Minibinder designs against immunity protein Imm1

The target is the immunity protein Imm1 from Streptomyces.

Target sequence: MIESWVLSDATAPMSPGAVVATLRTRIGGGQCETWLTSSSGRSLAIVSNTERAMVMLLDGAGDPGEHAVDPGAEGRSGGFVLANGQSDEYPDEDTVPLAEAFRIVAHIFAAGSPPADAAWAVDRAS

Starting binder sequence: SEREARVRRAKERAARDPEAAAQAARIRRRLHPQLTLEALDRLADEEDDSGLRRKVRAVYSLADMGVVESAELLLDYVINEVIDWVIAEVFERQ

The two are predicted to dock like this:
């Protein structure tokens, strides 16, 4: 069975072909925090500012999950506005450019995992 | 990271030394009820710990979405992660 994904505030699965357009529309409209839940119990978060996104994938079993990284990026960026209006700041190395975030999310929708060539961190302790 | 290495060393010590294991268990039992989500949120800000902040925000967001069981499980994970840091610090000072 192919894993399906639903926006946290929706009831119908989002088609894989619609996810990037949906994210662009949401971000452009000021909804910079997006959460999706999957038919297998996973959660996917995309929290963006105008240039970058924090992308986090949670397995739903109390696991701290995994997130996209940008190795060698040495700054910090703010403006990651959450749905409740609070603003987070992240090291650039724990975010990626929006285009890369969209590529990663599309691949997760299509294949269940980030692209093999995406820089990626597993946050669970060994 | 240096913190990860300290935690790994502490777990290895507890695995081979029953007295260290007993001490770790006592610390965990004492601290676990004290580490509320609000306490973790304050700790993330006080330490400027972006990894902890990300996980605390995930707990809040999961709870707000009504994914309560996942939020509670992740909260428990984060509580134990912080306790592991404390145990490691205590062991490194001995």
């Amino acid at each position: 069975m192919i894993e399906s994904w639903v926006l946290s505030d929706a009831t119908a699965p989002m088609s894989p072909g619609a996810v990037v357009a949906t994210l662009r529309t949401r971000i452009g409209g000021g909804q910079c925090e997006t959460w999706l839940t999957s038919s297998s119990g996973r959660s996917l978060a995309i929290v963006s500012n105008t240039e970058r996104a924090m992308v986090m994938l949670l397995d739903g079993a109390g696991d701290p999950g995994e997130h996209a990284v940008d190795p060698g990026a040495e700054g910090r960026s703010g403006g990651f506005v959450l749905a409740n209006g609070q603003s987070d700041e992240y090291p650039d190395e724990d975010t990626v450019p929006l285009a890369e975030a969209f590529r990663i999310v599309a691949h997760i929708f299509a294949a269940g995992s980030p692209p093999a060539d995406a820089a990626w961190a597993v946050d669970r302790a060994s | 990271s240096e913190r990860e290495a300290r935690v790994r060393r502490a777990k290895e010590r507890a695995a081979r030394d029953p007295e260290a294991a007993a001490q770790a268990a006592r610390i965990r039992r004492r601290l676990h009820p004290q580490l509320t989500l609000e306490a973790l949120d304050r700790l993330a800000d006080e330490e400027d710990d972006s990894g902890l902040r990300r996980k605390v925000r995930a707990v809040y967001s999961l709870a707000d979405m009504g994914v309560v069981e996942s939020a509670e499980l992740l909260l428990d994970y984060v509580i134990n992660e912080v306790i592991d840091w404390v145990i490691a610090e205590v062991f490194e000072r001995q």

All structures and outcomes here are computed predictions, and none has been tested at the bench.

With R57T+A58Q+L62E, the binder is predicted to bind the target far less avidly than the parent sequence, meaning the best design so far, here the starting one. The model cannot place the variant reliably. In the parent, binder Arg57 forms a salt bridge with target Asp88 and lies against Leu82, while binder Ala58 rests on target Trp35 and Met56. Threonine cannot keep that bridge, and the other substitutions bring polar groups toward a hydrophobic patch, so any of them could be responsible.

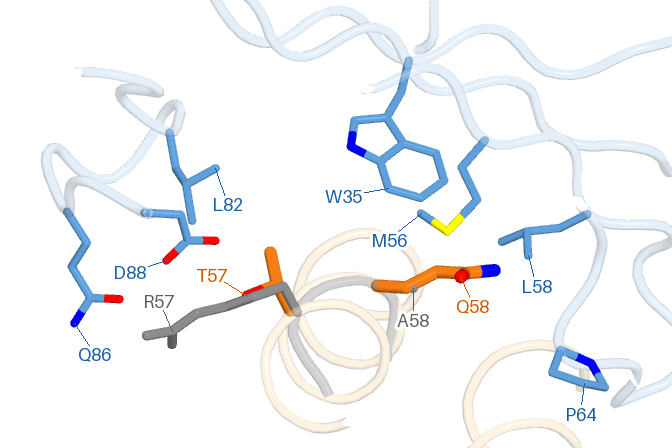
R57T and A58Q, laid onto the parent's pose near target Trp35, Met56 and Asp88, with old side chains gray, new ones orange and target residues blue. These views use one predicted model apiece and draw its polar contacts as dashes; the discussion ignores those that don't recur across predictions.

The R53H+K55V+A58M variant is predicted to lose much of its affinity, and its position on the target is uncertain. In the parent, binder Arg53 contacts target Asp88, and binder Lys55 lies along target Pro64. Both long side chains are shortened, while methionine may crowd the space that binder Ala58 occupies. The parent stays.

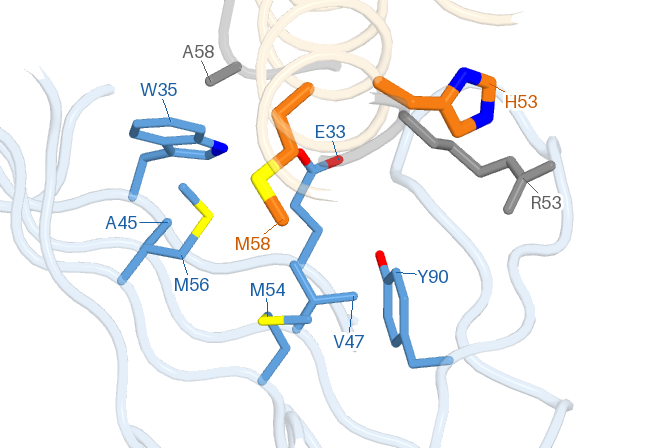
A58M and R53H, with target Trp35, Met56 and Tyr90.

Carrying P33R+L73Q+Y77D, the binder is severely impaired in predicted binding relative to the parent sequence, with no dependable docking. Binder Pro33 has no lasting target contact, but Leu73 covers target Ala61, and binder Tyr77 rests on target Pro64 and hydrogen-bonds to the backbone of Ala125. Glutamine and aspartate probably give up this nonpolar cover.

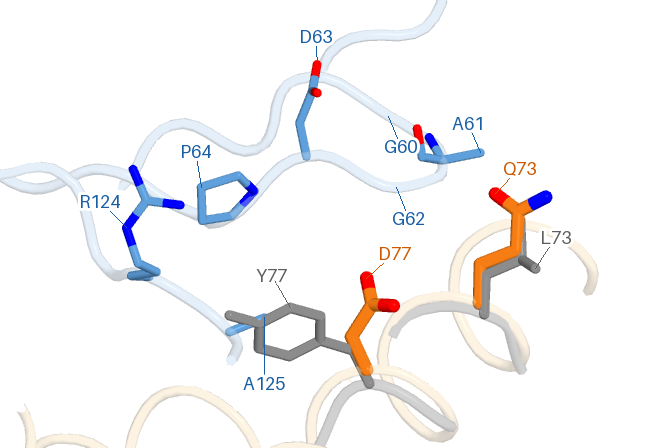
Y77D and L73Q, with target Ala61, Pro64 and Ala125.

With K11R+A58V+S70A, the binder is predicted to bind more avidly, and this design becomes the parent sequence. Binder Val58, in the fourth helix, meets target Trp35 and Met56 as alanine did, with more hydrocarbon to bury. Binder Ala70 touches target Ala61, where serine had no stable contact, and binder Arg11 just grazes target Ala125. Elsewhere, binder Arg53 reaches target Tyr90 and binder Leu62 settles on target Trp35, while binder Met65 leaves target Ser8. Better nonpolar packing is a plausible cause, though no substitution is isolated.

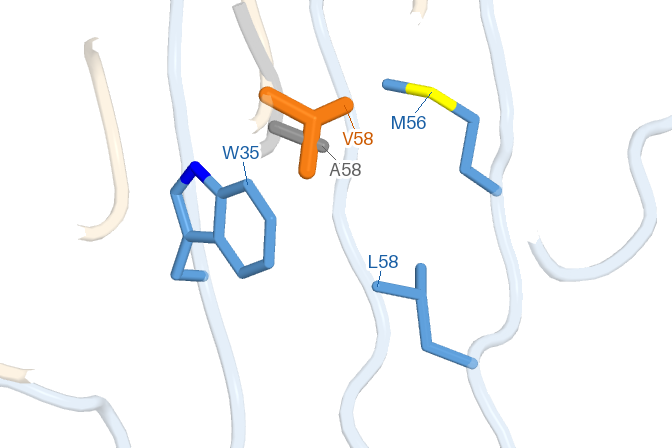
A58V, with target Trp35, Met56 and Leu58.

The R54K+S61A+L73T variant suffers a large predicted loss of affinity and has no well-defined bound arrangement. In the parent, binder Arg54 lies across target Met54 and Met56 and forms a salt bridge with Asp123. Lysine keeps the charge but lacks the flat guanidinium group. Alanine also removes the hydroxyl that links binder Ser61 to target Glu33, and threonine offers target Ala61 less nonpolar surface than binder Leu73 does.

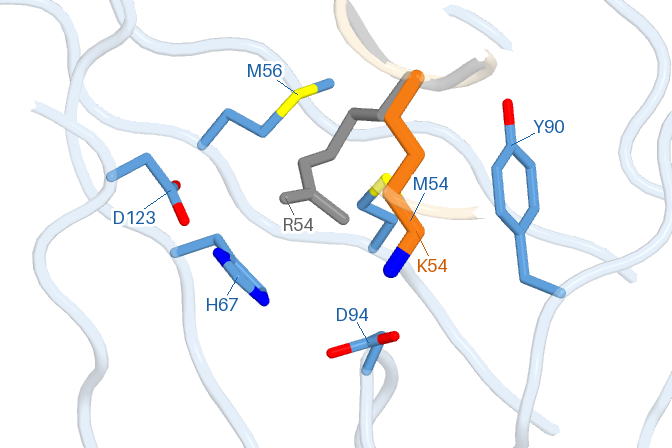
R54K, laid onto the parent's pose, with target Met54, Met56 and Asp123.

Carrying V58Y+S61T, the binder is greatly impaired in modelled binding, and its placement is unreliable. Binder Val58 and Ser61 both sit against target Trp35. A tyrosine ring may be too large here, and threonine, though it keeps a hydroxyl for target Glu33, adds a methyl group in the same confined region.

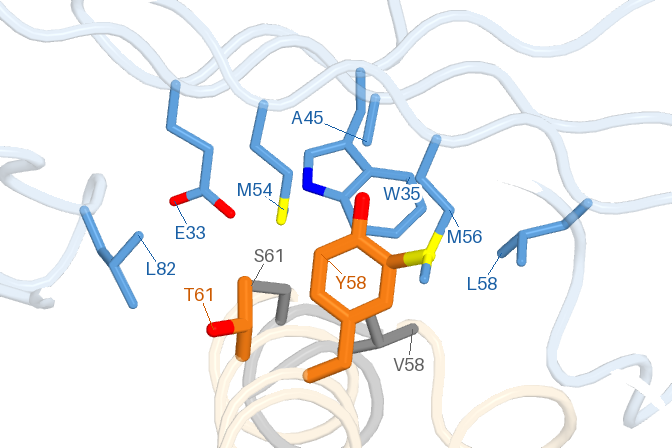
V58Y and S61T, with target Glu33, Trp35 and Met56.

With R53D+R57N, the binder is expected to bind far less avidly, and the model settles on no clear complex. Binder Arg53 sits near target Arg76, so reversing its charge might seem helpful. However, it also rests on target Tyr90, and asparagine cannot replace the salt bridge from binder Arg57 to target Asp88. Trading two arginines for shorter side chains, one acidic, probably suits the surface around Asp88 poorly.

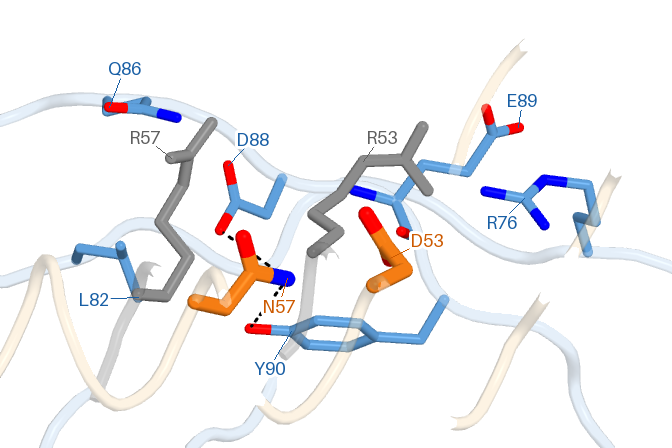
R57N and R53D, with target Arg76, Asp88 and Tyr90.

The Q23E+V58I+V68E variant gains predicted affinity and becomes the parent sequence. Binder positions 23 and 68 have no persistent target contact before or after. At binder position 58, valine touches target Trp35 and Met56, whereas isoleucine touches target Met56 and Leu58. Its extra carbon may fill this hydrophobic patch more fully, although the two glutamates could contribute indirectly.

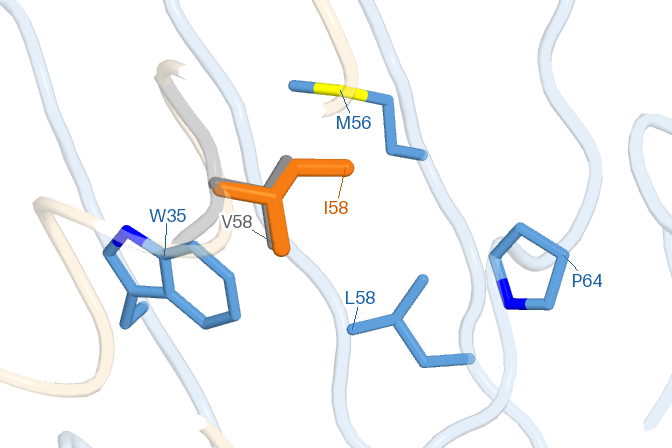
V58I, with target Trp35, Met56 and Leu58.

Carrying E47Q+D64Y, the binder is improved in predicted binding, and both substitutions pass into the parent sequence. Binder position 47 makes no regular target contact with either side chain. Binder Asp64 only brushes target Asn84, while Tyr64 lies against both Ala83 and Asn84 in that target loop. Binder Tyr60 also gains contact with target Gln86, and binder Ile58 loses target Leu58. The aromatic ring probably widens the interface, and shedding two negative charges may also help against an acidic target.

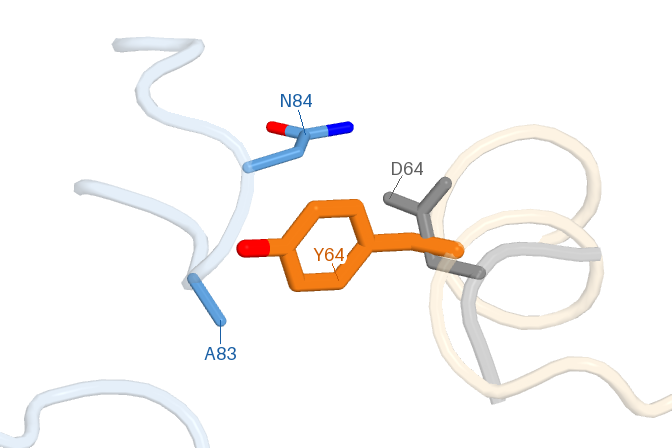
D64Y, with target Ala83 and Asn84.

With D48M+S50K+L74R, the binder is predicted to bind much less avidly, and no trustworthy complex emerges. Methionine removes the salt bridge between binder loop residue Asp48 and target Arg76. Lysine replaces the small binder Ser50 beside target Pro91, and arginine puts a charge where binder Leu74 covers target Gly62 and Pro64. Each is a plausible liability, and the parent stays.

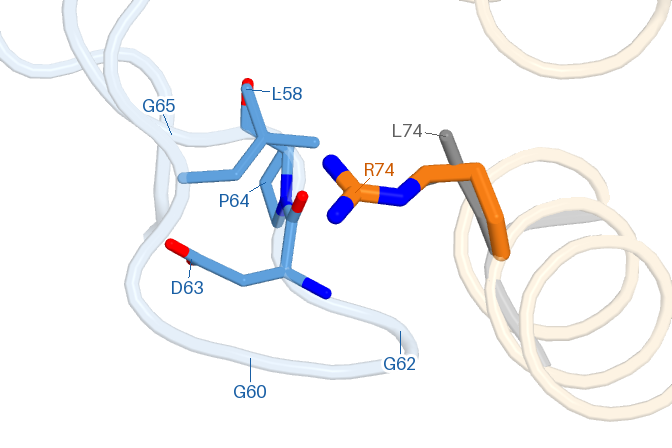
L74R, laid onto the parent's pose, with target Gly62, Asp63 and Pro64.

The I58V+M65K variant loses predicted affinity and is not kept. Binder position 58 contacts target Trp35 and Met56 with either side chain, and binder Lys65 touches Trp35 as methionine does, so the contacts alone do not explain the loss. Valine may fill the patch less well, or the lysine charge may be costly at its edge.

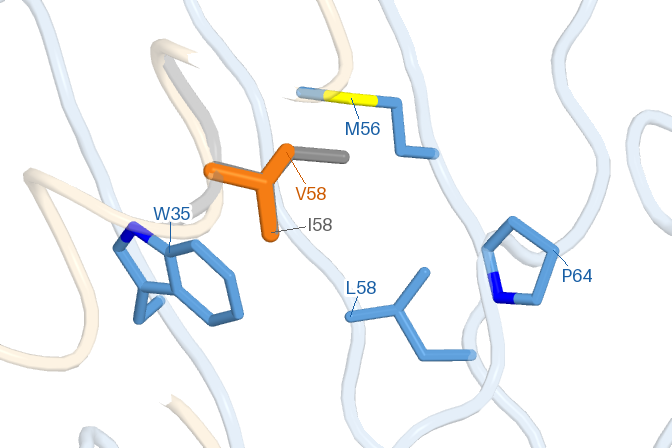
I58V, with target Trp35, Met56 and Leu58.

Carrying R54K+Y64S, the binder is heavily impaired in computed binding, with its docking left unresolved. In the current parent, binder Arg54 lies against target Met56 and His67, hydrogen-bonds to His67 and pairs with Asp123. Lysine may not reproduce this network, and serine removes the ring that binder Tyr64 lays on target Ala83 and Asn84.

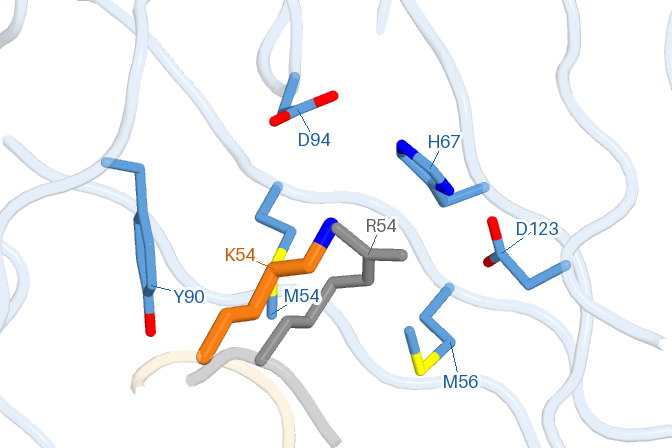
R54K, with target Met56, His67 and Asp123.

With D48E+R54G+L73D, the binder is expected to bind far less avidly, and the model finds no convincing placement. Glycine removes the whole side chain of binder Arg54 and may loosen its helix. Aspartate puts a charge where binder Leu73 meets target Ala61, and the longer Glu48 could disturb the binder's salt bridge to target Arg76.

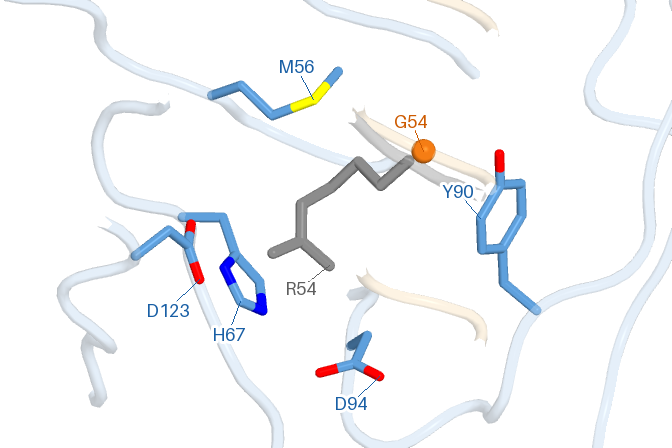
R54G, laid onto the parent's pose, with target Met56, His67 and Asp123.

The R54K+Y64F variant loses a great deal of predicted affinity. This time the contacts can be read. Binder Phe64 touches target Ala83 and Asn84 as tyrosine does, and binder Lys54 keeps the salt bridge to target Asp123. However, its hydrogen bond goes to the backbone of target Pro64 instead of to His67, and binder Arg53 loses target Asp88 and Tyr90. This suggests that charge alone is not enough at binder position 54, although the missing tyrosine hydroxyl may also matter.

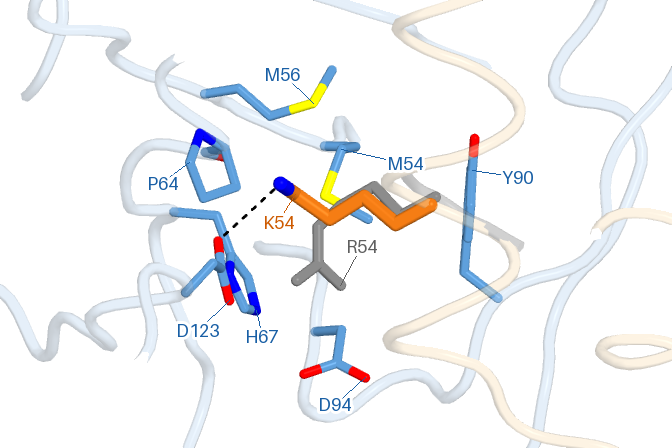
R54K, with target Pro64, His67 and Asp123.

Carrying R11W+K55P+Y60R, the binder is sharply impaired in predicted binding and cannot be positioned with confidence. Proline replaces binder Lys55, which rests on target Pro64, and probably distorts the main binding helix. Arginine removes the ring of binder Tyr60 from target Gln86, while tryptophan replaces binder Arg11, whose contact with target Ala125 is marginal.

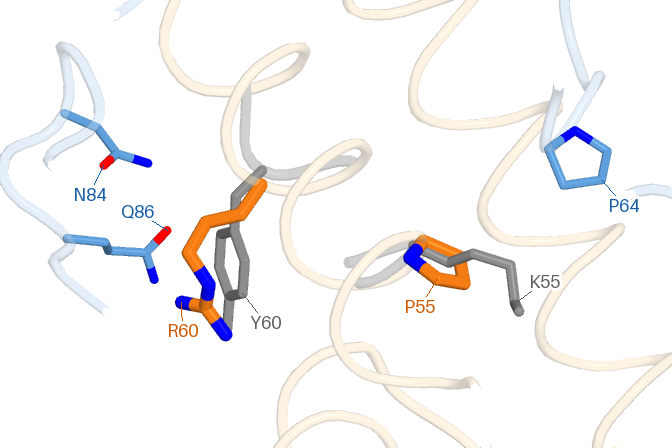
Y60R and K55P, laid onto the parent's pose, with target Pro64, Asn84 and Gln86.

With R11F+D48E+R54K, the binder is predicted to bind much less avidly, again without a reliable bound structure. Binder Arg11 hardly meets the target, and the other substitutions keep their charges but alter the reach of the side chains that pair with target Arg76 and Asp123. Every design that replaces binder Arg54 fares far worse, which points to that residue, though it is never changed alone.

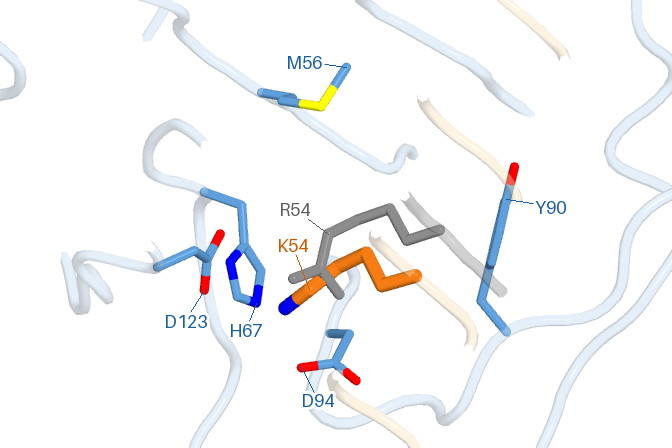
R54K, with target Met56, His67 and Asp123.

The best design overall carries K11R+Q23E+E47Q+A58I+D64Y+V68E+S70A. It is predicted to bind far better than the starting binder, and its interface is modelled with confidence.

Final binder sequence: SEREARVRRARERAARDPEAAAEAARIRRRLHPQLTLEALDRLADEQDDSGLRRKVRIVYSLAYMGVEEAAELLLDYVINEVIDWVIAEVFERQ

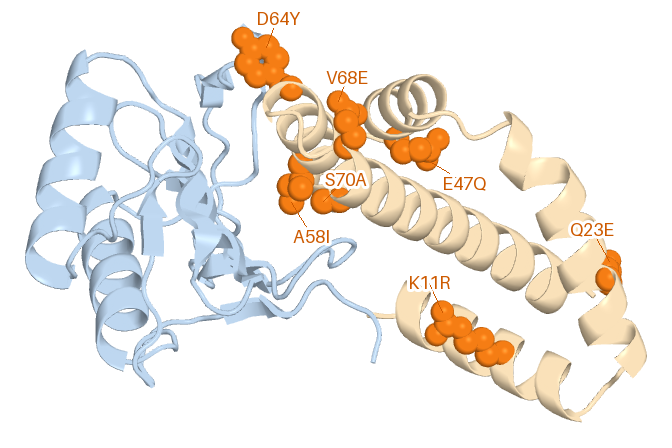
The whole final complex, with the target pale blue, the binder pale orange and side chains that differ from the start as orange spheres.

For this target, the predictions favor a binder whose fourth helix covers the hydrophobic patch at target Trp35 and Met56. A branched aliphatic residue suits binder position 58, with isoleucine the best seen, supported by Leu62 and Met65. The small binder Ser61 supplies a hydrogen bond to target Glu33. Around this core, the predictions favor binder Arg54 for target His67 and Asp123, binder Arg57 for target Asp88, binder Arg53 against target Tyr90, and binder Asp48 for target Arg76.

At the edges, they favor binder Tyr60 and Tyr64 along target Ala83, Asn84 and Gln86. In the fifth helix, binder Ala70, Leu73, Leu74 and Tyr77 give largely nonpolar cover to the target loop from Ala61 to Pro64.

The predictions argue against long or aromatic side chains at binder position 58, charged or polar replacements on the nonpolar contact surfaces, proline within the binding helix, and loss of the interface arginines, even to lysine at position 54. Because every design combines substitutions, these preferences for single positions remain inferences.